Mutating a helical minibinder against a metagenomic tail protein

A tyrosine, set in a loop between an aspartate and a serine, was the most distinctive residue of the site. The target was a tail protein from metagenomes, or possibly one domain of it, and the partner was a 68-residue helical minibinder.

Target sequence: MILDKLLEMSNGQAITIDAISDYSVGIDVVKREIGKGKQLYAVVVIDTAANAADAAKTITFSVISDSTANLATSAVVQASTRAYTGAVITAGREPIVIPIPPISLETTDLYYGMQYDVSATFTSFTLSAYIAVEVQSNT

Starting binder: SSDEVEGMKKPFEEAQKEGGMSQEQLQQMQQALEAFAKDGDPAAEKQFRQLYKQWQPARLEQRNKERQ

Structure prediction before any mutation:
């Protein structure tokens, strides 16, 4: 059985100012739930849209990793998107998919999370983010 | 702006409710929010954002534990 909540970094997380994801996912969980040697992706789904007042503001989505689960020791930005305007942060939009660069197979103390950076304070919108091995090809 | 103040109120209420910040840190967040609401002081917004960021690892630790 798939334990999707163990691969979640955000689950309906409200974004207004710069934040990291509410959760992190350890590499041991990734290896157990997905397997070794697979191409990993971070998938961001917009759950509720940004307010029209925020249409000109931007958000950048980054996958970060750290040696500690709280993402506060030596965080490394593994990948970042371009800036998205609030105008395109809609609940019906296609998920944002971020390929995660491969890491050494010997890595054991590694945790993934998300970093959300905004150009200015948003009223609010919500998103979910999770690690996956395959982008939604059959939806 | 009033939209920006509203966007800071939710993070403040979250930090206040969920714990992991000292009373002194919460007072600093509240003072920064009030200063920003009064005259739009960019330094107050920066201080607020810094305090919120300082708290997020503690929130993450708690949420990881609750997830299992």
């Amino acid at each position: 059985m798939i334990l999707d909540k163990l691969l979640e970094m955000s689950n309906g997380q409200a974004i207004t100012i710069d934040a990291i994801s509410d959760y992190s996912v350890g590499i041991d969980v990734v290896k157990r739930e997905i397997g070794k040697g697979k191409q990993l992706y971070a998938v961001v789904v917009i759950d509720t849209a940004a307010n029209a007042a925020d249409a000109a503001k931007t958000i950048t989505f980054s996958v970060i990793s750290d040696s500690t689960a709280n993402l506060a020791t030596s965080a490394v930005v593994q990948a970042s998107t371009r800036a998205y305007t609030g105008a395109v942060i809609t609940a019906g939009r296609e998920p944002i998919v971020i390929p995660i660069p491969p890491i050494s197979l010997e890595t054991t103390d590694l945790y993934y999370g998300m970093q959300y950076d905004v150009s200015a304070t948003f009223t609010s919108f919500t998103l979910s983010a999770y690690i996956a091995v395959e982008v939604q090809s059959n939806t | 702006s009033s939209d920006e103040v509203e966007g800071m109120k939710k993070p403040f209420e979250e930090a206040q409710k969920e714990g992991g910040m000292s009373q002194e840190q919460l007072q600093q967040m509240q003072q920064a929010l009030e200063a920003f609401a009064k005259d739009g002081d960019p330094a107050a917004e920066k201080q607020f954002r810094q305090l919120y960021k300082q708290w997020q690892p503690a929130r993450l630790e708690q949420r990881n534990k609750e997830r299992q």

Every structure and binding outcome here came from computation, and none from measurement.

At the outset, the binder's third helix ran along the target's loops from Ile17 to Ser24 and from Asn70 to Ala72, while its first helix met the target's Thr16, Ile17 and Thr121. Each mutant was built from and compared with the template, meaning the best design so far. All mutations were made in the binder.

1. N64A shortened a third-helix asparagine that hydrogen-bonded to both the side chain and the backbone of the target's Ser24. Were the binder to take on this mutation, the predicted result would be a loss of binding. Ala64 made no lasting contact, and the binder's Leu60 also lost touch with Ser24. New polar contacts elsewhere apparently could not replace an amide able to both donate and accept hydrogen bonds. The template stayed.

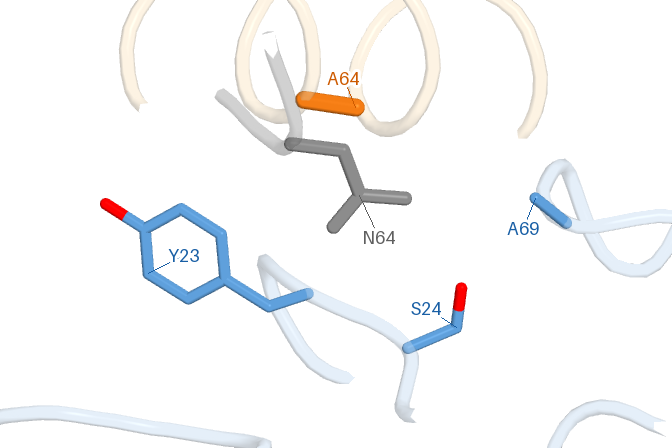
N64A near the target's Tyr23, Ser24 and Ala69, with the old side chain gray, the new one orange and target residues blue. Throughout, dashed lines are the polar contacts of just the one model drawn; some don't hold up in repeat predictions, and the text doesn't count them.

2. P11A replaced a first-helix proline that rested against the target's Ile17. What it did to predicted binding was strengthen it. Ala11 only grazed the target's Thr16 and Ile17, but the binder's Asp3 now reached the target's Ala53, Asp54 and Lys57, forming a salt bridge with the lysine. Proline cannot donate a helical hydrogen bond, so its removal may have let the helix settle better. This mutant became the template.

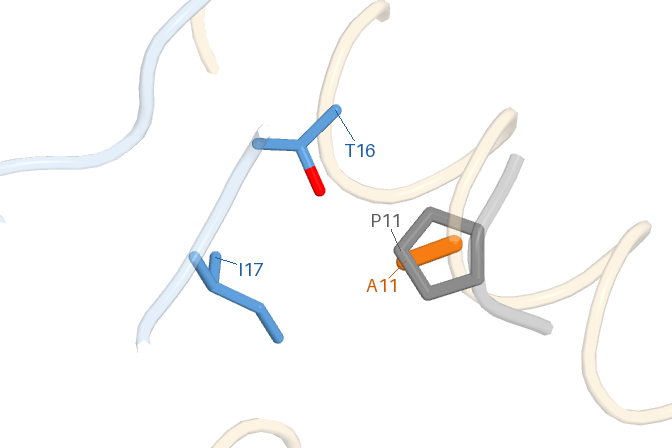
P11A beside the target's Thr16 and Ile17.

3. E4R, E6Q, Q56F and R59L came together. The binder's Glu4 and Glu6 had touched the target's Thr121 and Thr123, respectively. Its Gln56 had lain against the target's Ala19 and Ile20, hydrogen-bonding to the Ile20 backbone, and its Arg59 had formed a salt bridge with the target's Asp22. The predicted effect was strongly unfavorable, and the binder could not be placed reliably. Phenylalanine and leucine could not supply those polar bonds, though no single mutation could be blamed. The set was dropped.

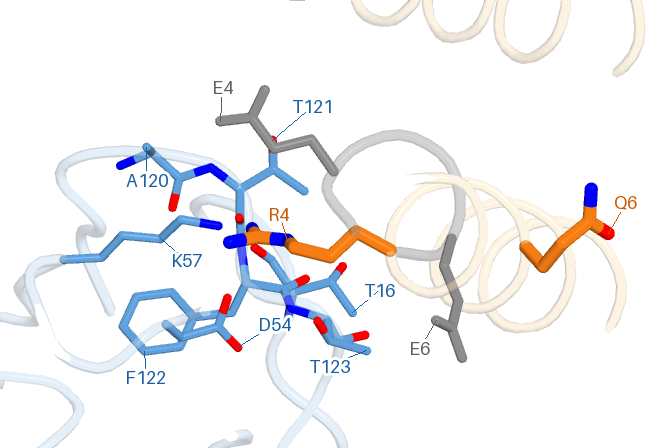
E4R and E6Q overlaid on the template's pose, near the target's Lys57, Thr121 and Thr123.

4. R63W exchanged a third-helix arginine that lay along the target's Asp22 and Tyr23 and paired with the aspartate's charge. Following this mutation, the complex showed severely impaired binding in the prediction, with no trustworthy arrangement. A rigid, bulky indole probably could not fit where a slender, flexible cation had been. Arg63 remained.

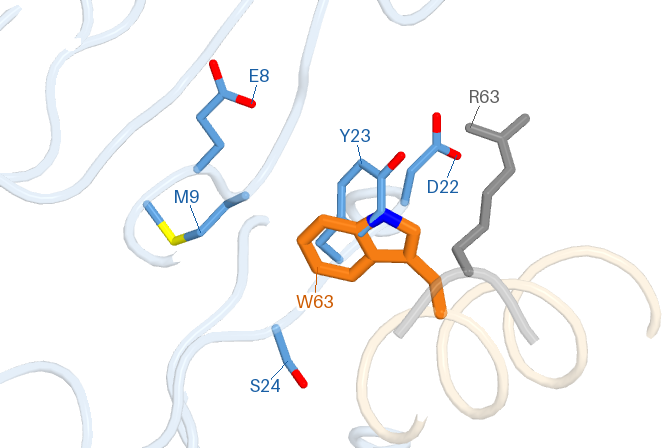
R63W overlaid on the template's pose, near the target's Asp22, Tyr23 and Ser24.

5. Q56I altered the glutamine that touched the target's Ala19 and Ile20 and bonded to the Ile20 backbone. With isoleucine there, the expected result was a large loss of binding. Ile56 still touched both residues, but the hydrogen bond was gone, suggesting that nonpolar contact alone was not enough at this exposed stretch of backbone. The template was kept.

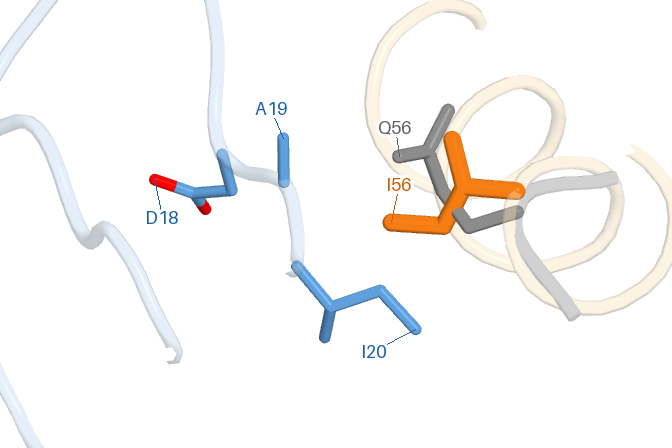
Q56I beside the target's Asp18, Ala19 and Ile20.

6. E6A trimmed the glutamate touching the target's Thr123, and R63K replaced the arginine lying against the target's Asp22 and Tyr23. Together they left predicted binding about as it was. Ala6 lost its contact, while Lys63 kept both the packing and the salt bridge. Lysine seemed an adequate stand-in and the Glu6 contact seemed dispensable, although opposing effects could have cancelled. Neither mutation was adopted.

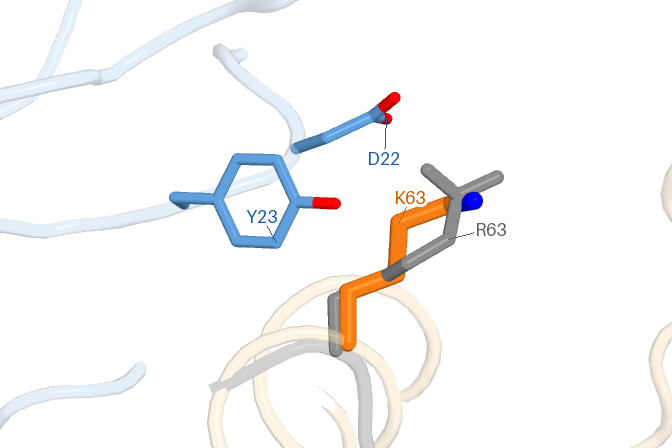
R63K beside the target's Asp22 and Tyr23.

7. K10L changed a first-helix lysine that leaned on the target's Ser124. Its computed effect on binding was unfavorable. Leu10 only brushed the target's Thr123 and Ser124, and a new salt bridge from the binder's Glu4 to the target's Lys57 did not compensate. This hydroxyl-rich patch probably suited a polar neighbor better. The template was unchanged.

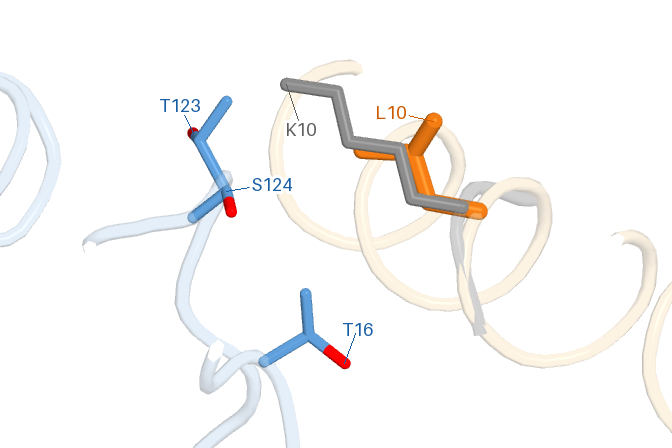
K10L near the target's Thr16, Thr123 and Ser124.

8. D3V, E45Y, R59D and L60Q were combined. The binder's Asp3 and Arg59 had formed salt bridges with the target's Lys57 and Asp22, respectively, and its Glu45 had hydrogen-bonded to the target's Thr121. Its Leu60 had nestled among the target's Ile20, Asp22, Tyr23, Ser24, Asn70 and Leu71. Following these mutations, modelled binding was greatly impaired, and no dependable pose emerged. An acid facing Asp22 and a polar group in the leucine's niche were both plausible causes. The mutant was discarded.

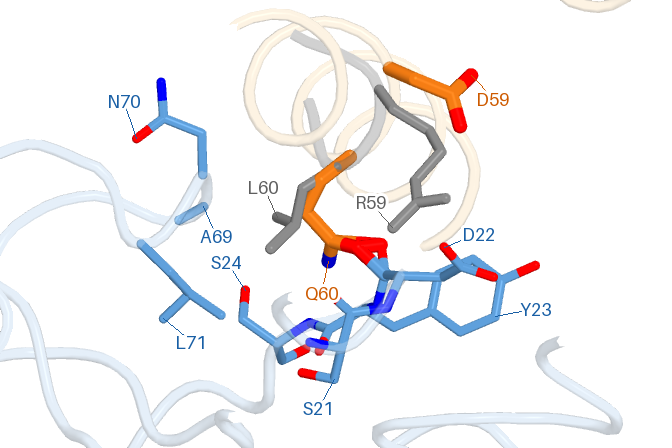
L60Q and R59D near the target's Asp22, Tyr23, Asn70 and Leu71.

9. G7Q added a side chain to a first-helix glycine whose backbone hydrogen-bonded to the target's Thr16. The predicted result was a loss of binding. Gln7 touched the target's Thr16 and Thr123 and bonded to the Thr123 backbone, but the original hydrogen bond disappeared, as did the target contacts of the binder's Asp3. The added bulk may have shifted a closely seated helix. Gly7 stayed.

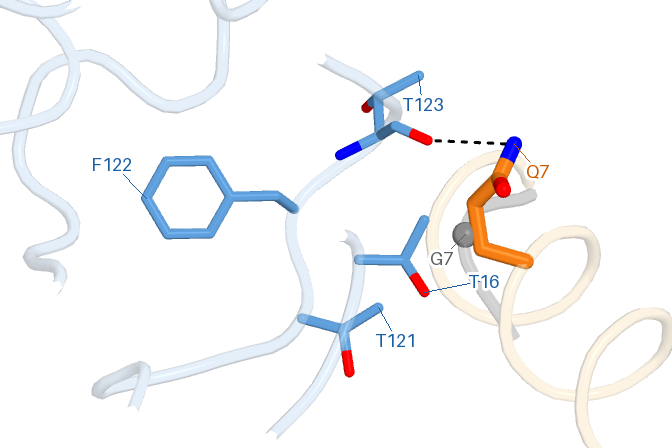
G7Q among the target's Thr16, Thr121, Phe122 and Thr123.

10. R59I and N64F put hydrophobic residues in place of the salt-bridge partner of the target's Asp22 and the hydrogen-bond partner of its Ser24. What they did to computed binding was weaken it sharply, leaving the binder's placement uncertain. Neither new side chain could make those polar bonds, which was a likely explanation, though their shares were not separable. The template stood.

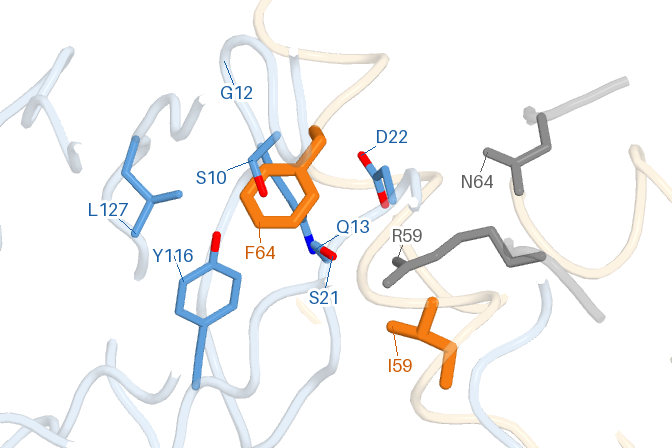
N64F and R59I overlaid on the template's pose, with the target's Gln13, Ser21, Asp22 and Tyr116.

11. L60P changed the leucine lodged between the target's Tyr23 and Leu71 loops, and N64D changed the asparagine bonded to the target's Ser24. The pair's predicted effect was highly unfavorable, with no credible pose. Proline may have distorted the third helix, and aspartate lacked the amide's ability to donate a hydrogen bond. Both were rejected.

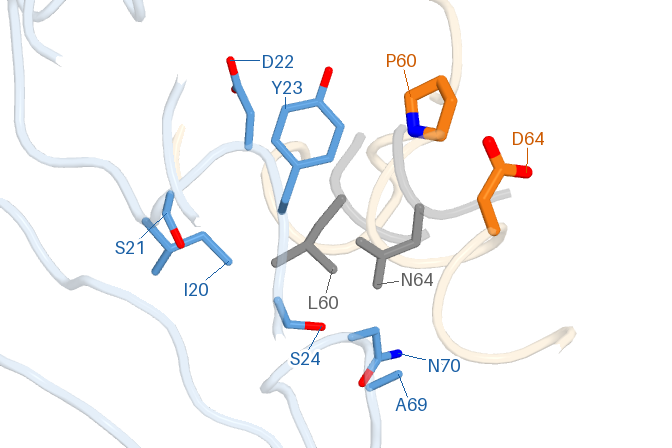
L60P and N64D overlaid on the template's pose, near the target's Asp22, Tyr23, Ser24 and Asn70.

12. R59F and R63S removed the arginines that formed salt bridges with the target's Asp22, the latter also touching its Tyr23. Following this exchange, predicted binding fell steeply and the complex could not be modelled with confidence. The aspartate was presumably left without a countercharge, and serine was probably too short to reach the tyrosine. The template was retained.

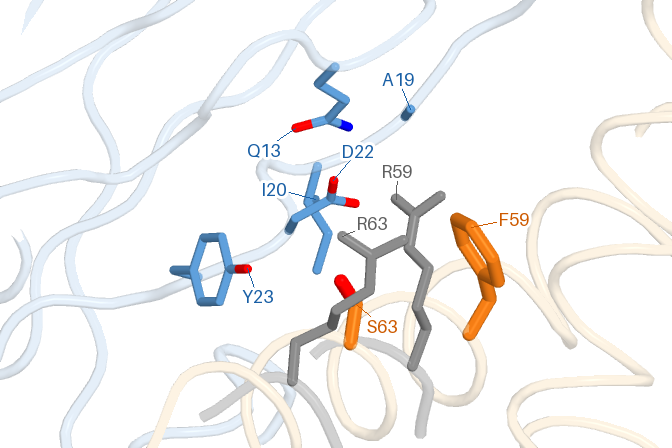
R63S and R59F overlaid on the template's pose, near the target's Ile20, Asp22 and Tyr23.

13. E45H, Q56L, L60W and R63I all lay in the third helix. The old residues had respectively bonded to the target's Thr121, bonded to its Ile20 backbone, filled the niche by its Leu71 and paired with its Asp22. Were the binder to take on this set, a major loss of binding would be expected. No reliable pose was found. Lost polar bonds and an oversized tryptophan could each have contributed, and none of the mutations went forward.

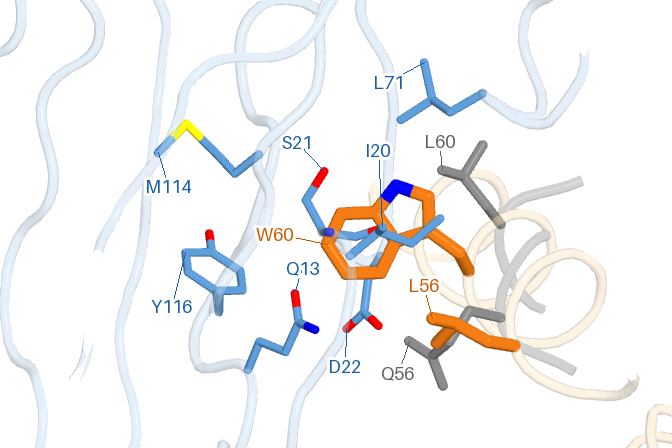
L60W and Q56L overlaid on the template's pose, near the target's Ile20, Asp22 and Leu71.

14. Y52R replaced a third-helix tyrosine resting on the target's Ile17. It greatly weakened predicted binding. Arg52 still touched Ile17, but the binder's Glu6 and Lys10 lost their contacts with the target's Thr123 and Ser124. A flat aromatic ring probably covered the isoleucine better than a flexible, charged chain, and may also have braced the first helix. Tyr52 was kept.

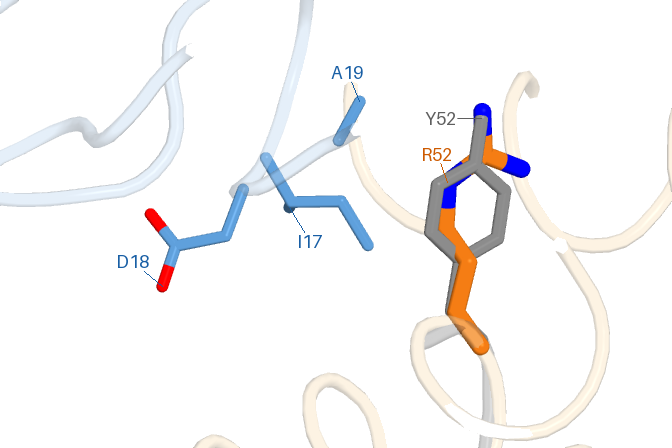
Y52R beside the target's Ile17, Asp18 and Ala19.

15. D3S changed the aspartate that touched the target's Ala53 and paired with its Lys57 while sitting close to its like-charged Asp54. D39N changed a second-helix aspartate with no persistent target contact. The computed effect on binding was favorable. Ser3 hydrogen-bonded to the target's Lys57, and Asn39 stayed out of the interface. Relief of repulsion from Asp54 was a plausible reason, although D39N also removed a negative charge and neither was tested alone. This mutant became the template.

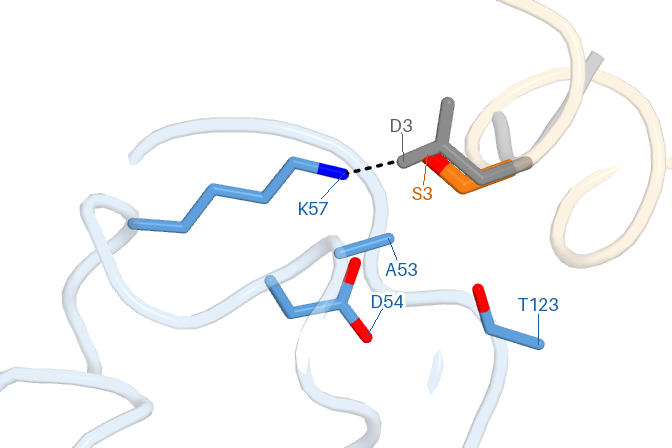
D3S near the target's Ala53, Asp54 and Lys57.

16. K17R swapped a first-helix lysine that had no regular contact with the target. Following the swap, the complex showed essentially unchanged binding in the model. The binder's Arg17 likewise stayed clear of the target and preserved the charge, which probably explained the tie. The template did not change.

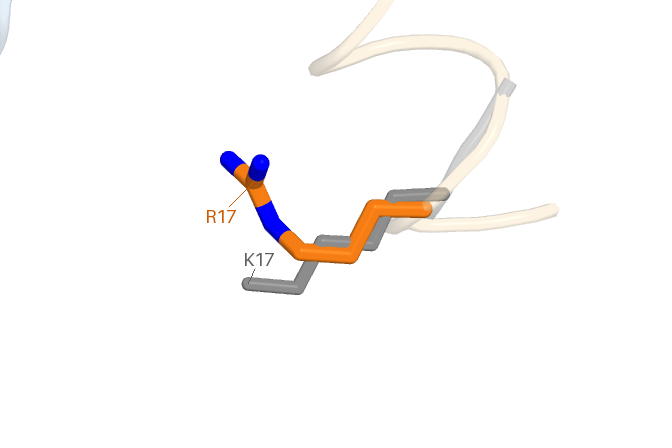
K17R, with no target residue close enough to be drawn.

17. E4D, K10N, K17R and R63K were introduced together. The binder's Glu4 had touched the target's Thr121 and paired with its Lys57, and the binder's Lys10 had by now only skimmed the target's Thr16, Thr123 and Ser124. Lys17 had been free, and Arg63 had engaged the target's Asp22 and Tyr23. The predicted result was an improvement in binding. Asp4 kept its salt bridge, Asn10 hydrogen-bonded to the Thr123 backbone, and Arg17 remained free. Lys63 kept its packing but not the salt bridge. The binder's Arg49 took over from its Glu45 in bonding to Thr121, giving up a bond to the target's Val118 backbone. Shorter polar side chains may have seated the first helix better, but no mutation could be credited alone. All four entered the template.

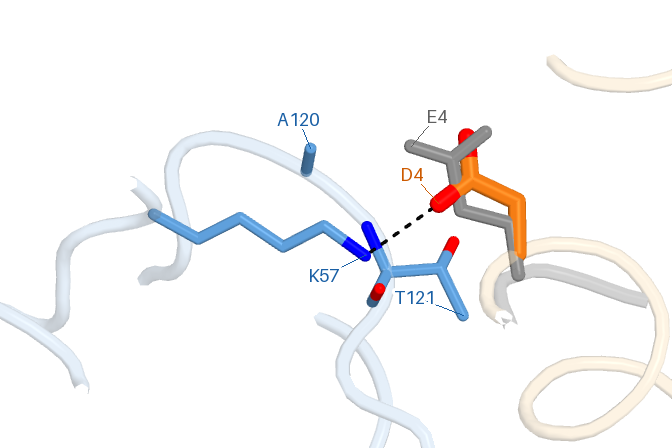
E4D near the target's Lys57, Ala120 and Thr121.

18. Q56F and L60G replaced the glutamine bonded to the target's Ile20 backbone and the leucine between its Tyr23 and Leu71. What they did to modelled binding was weaken it drastically, and no convincing pose remained. Phenylalanine could not make the hydrogen bond, while glycine probably emptied the niche and loosened the helix. The template held.

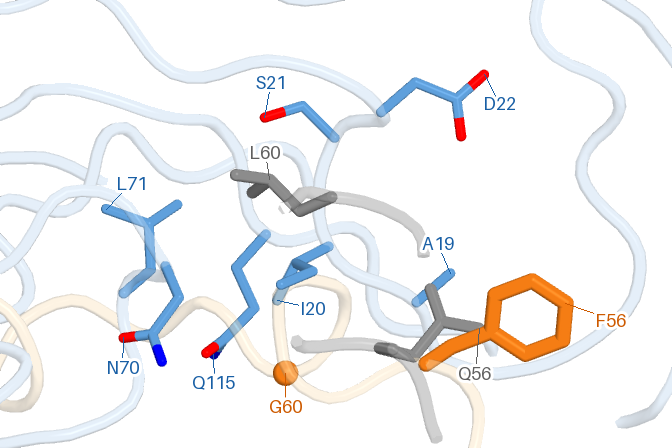
L60G and Q56F overlaid on the template's pose, near the target's Ala19, Ile20, Asp22 and Leu71.

19. D4Q neutralized the aspartate that paired with the target's Lys57 and touched its Thr121, while A11S added a hydroxyl to the alanine grazing the target's Thr16 and Ile17. The predicted effect was strongly unfavorable. Gln4 still touched Thr121 but lost the salt bridge. Ser11 hydrogen-bonded to Thr16, and the binder's Glu45 and Arg49 reverted to their earlier partners. Either the lost charge pair or a polar group beside the isoleucine could have been responsible. Neither mutation was kept.

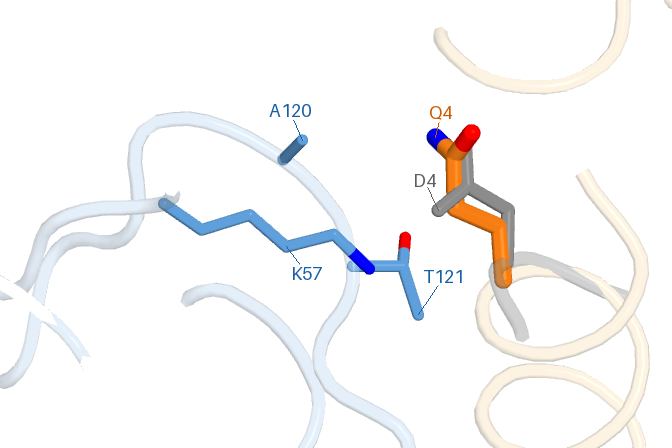
D4Q near the target's Lys57, Ala120 and Thr121.

The best design overall was mutant 17, carrying D3S, E4D, K10N, P11A, K17R, D39N and R63K. It was predicted to bind far better than the starting design, through a confidently modelled interface.

Final binder: SSSDVEGMKNAFEEAQREGGMSQEQLQQMQQALEAFAKNGDPAAEKQFRQLYKQWQPARLEQKNKERQ

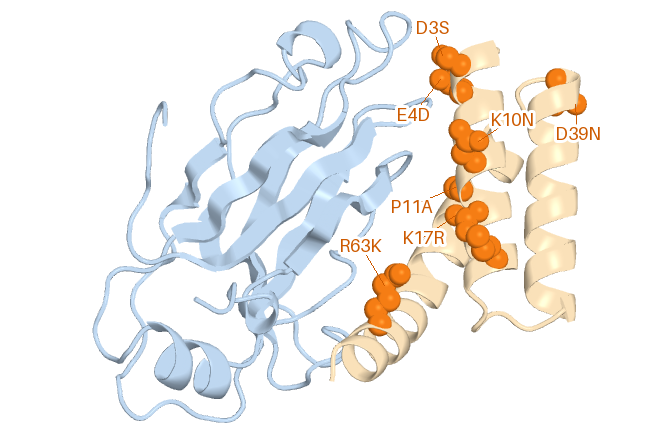
The whole final complex, with the target pale blue, the binder pale orange and side chains that differ from the start as orange spheres.

The predictions favored a third helix that matched the target's loops with both packing and polar bonds. The clearest preferences were for an aromatic Tyr52 over the target's Ile17, and for the amides of Gln56 and Asn64 against its Ile20 backbone and Ser24. Leu60 between the loops and a cationic Arg59 by the target's Asp22 also appeared important, though they were only changed alongside other positions. Position 63 accepted arginine or lysine, both long and flexible, against the target's Asp22 and Tyr23. The binder's Phe48, Arg49, Pro57, Glu61 and Arg67 completed this face but were never varied.

In the first helix, the predictions favored small residues, namely Gly7 and Ala11. The best combinations also had a neutral Ser3 near the target's Asp54, an acid at position 4 for its Lys57, and Asn10 for its Thr123 backbone. They argued against proline in these helices, added bulk at positions 7 and 63, a charge at position 52, and hydrophobic side chains where the target offered backbone or hydroxyl groups for hydrogen bonding.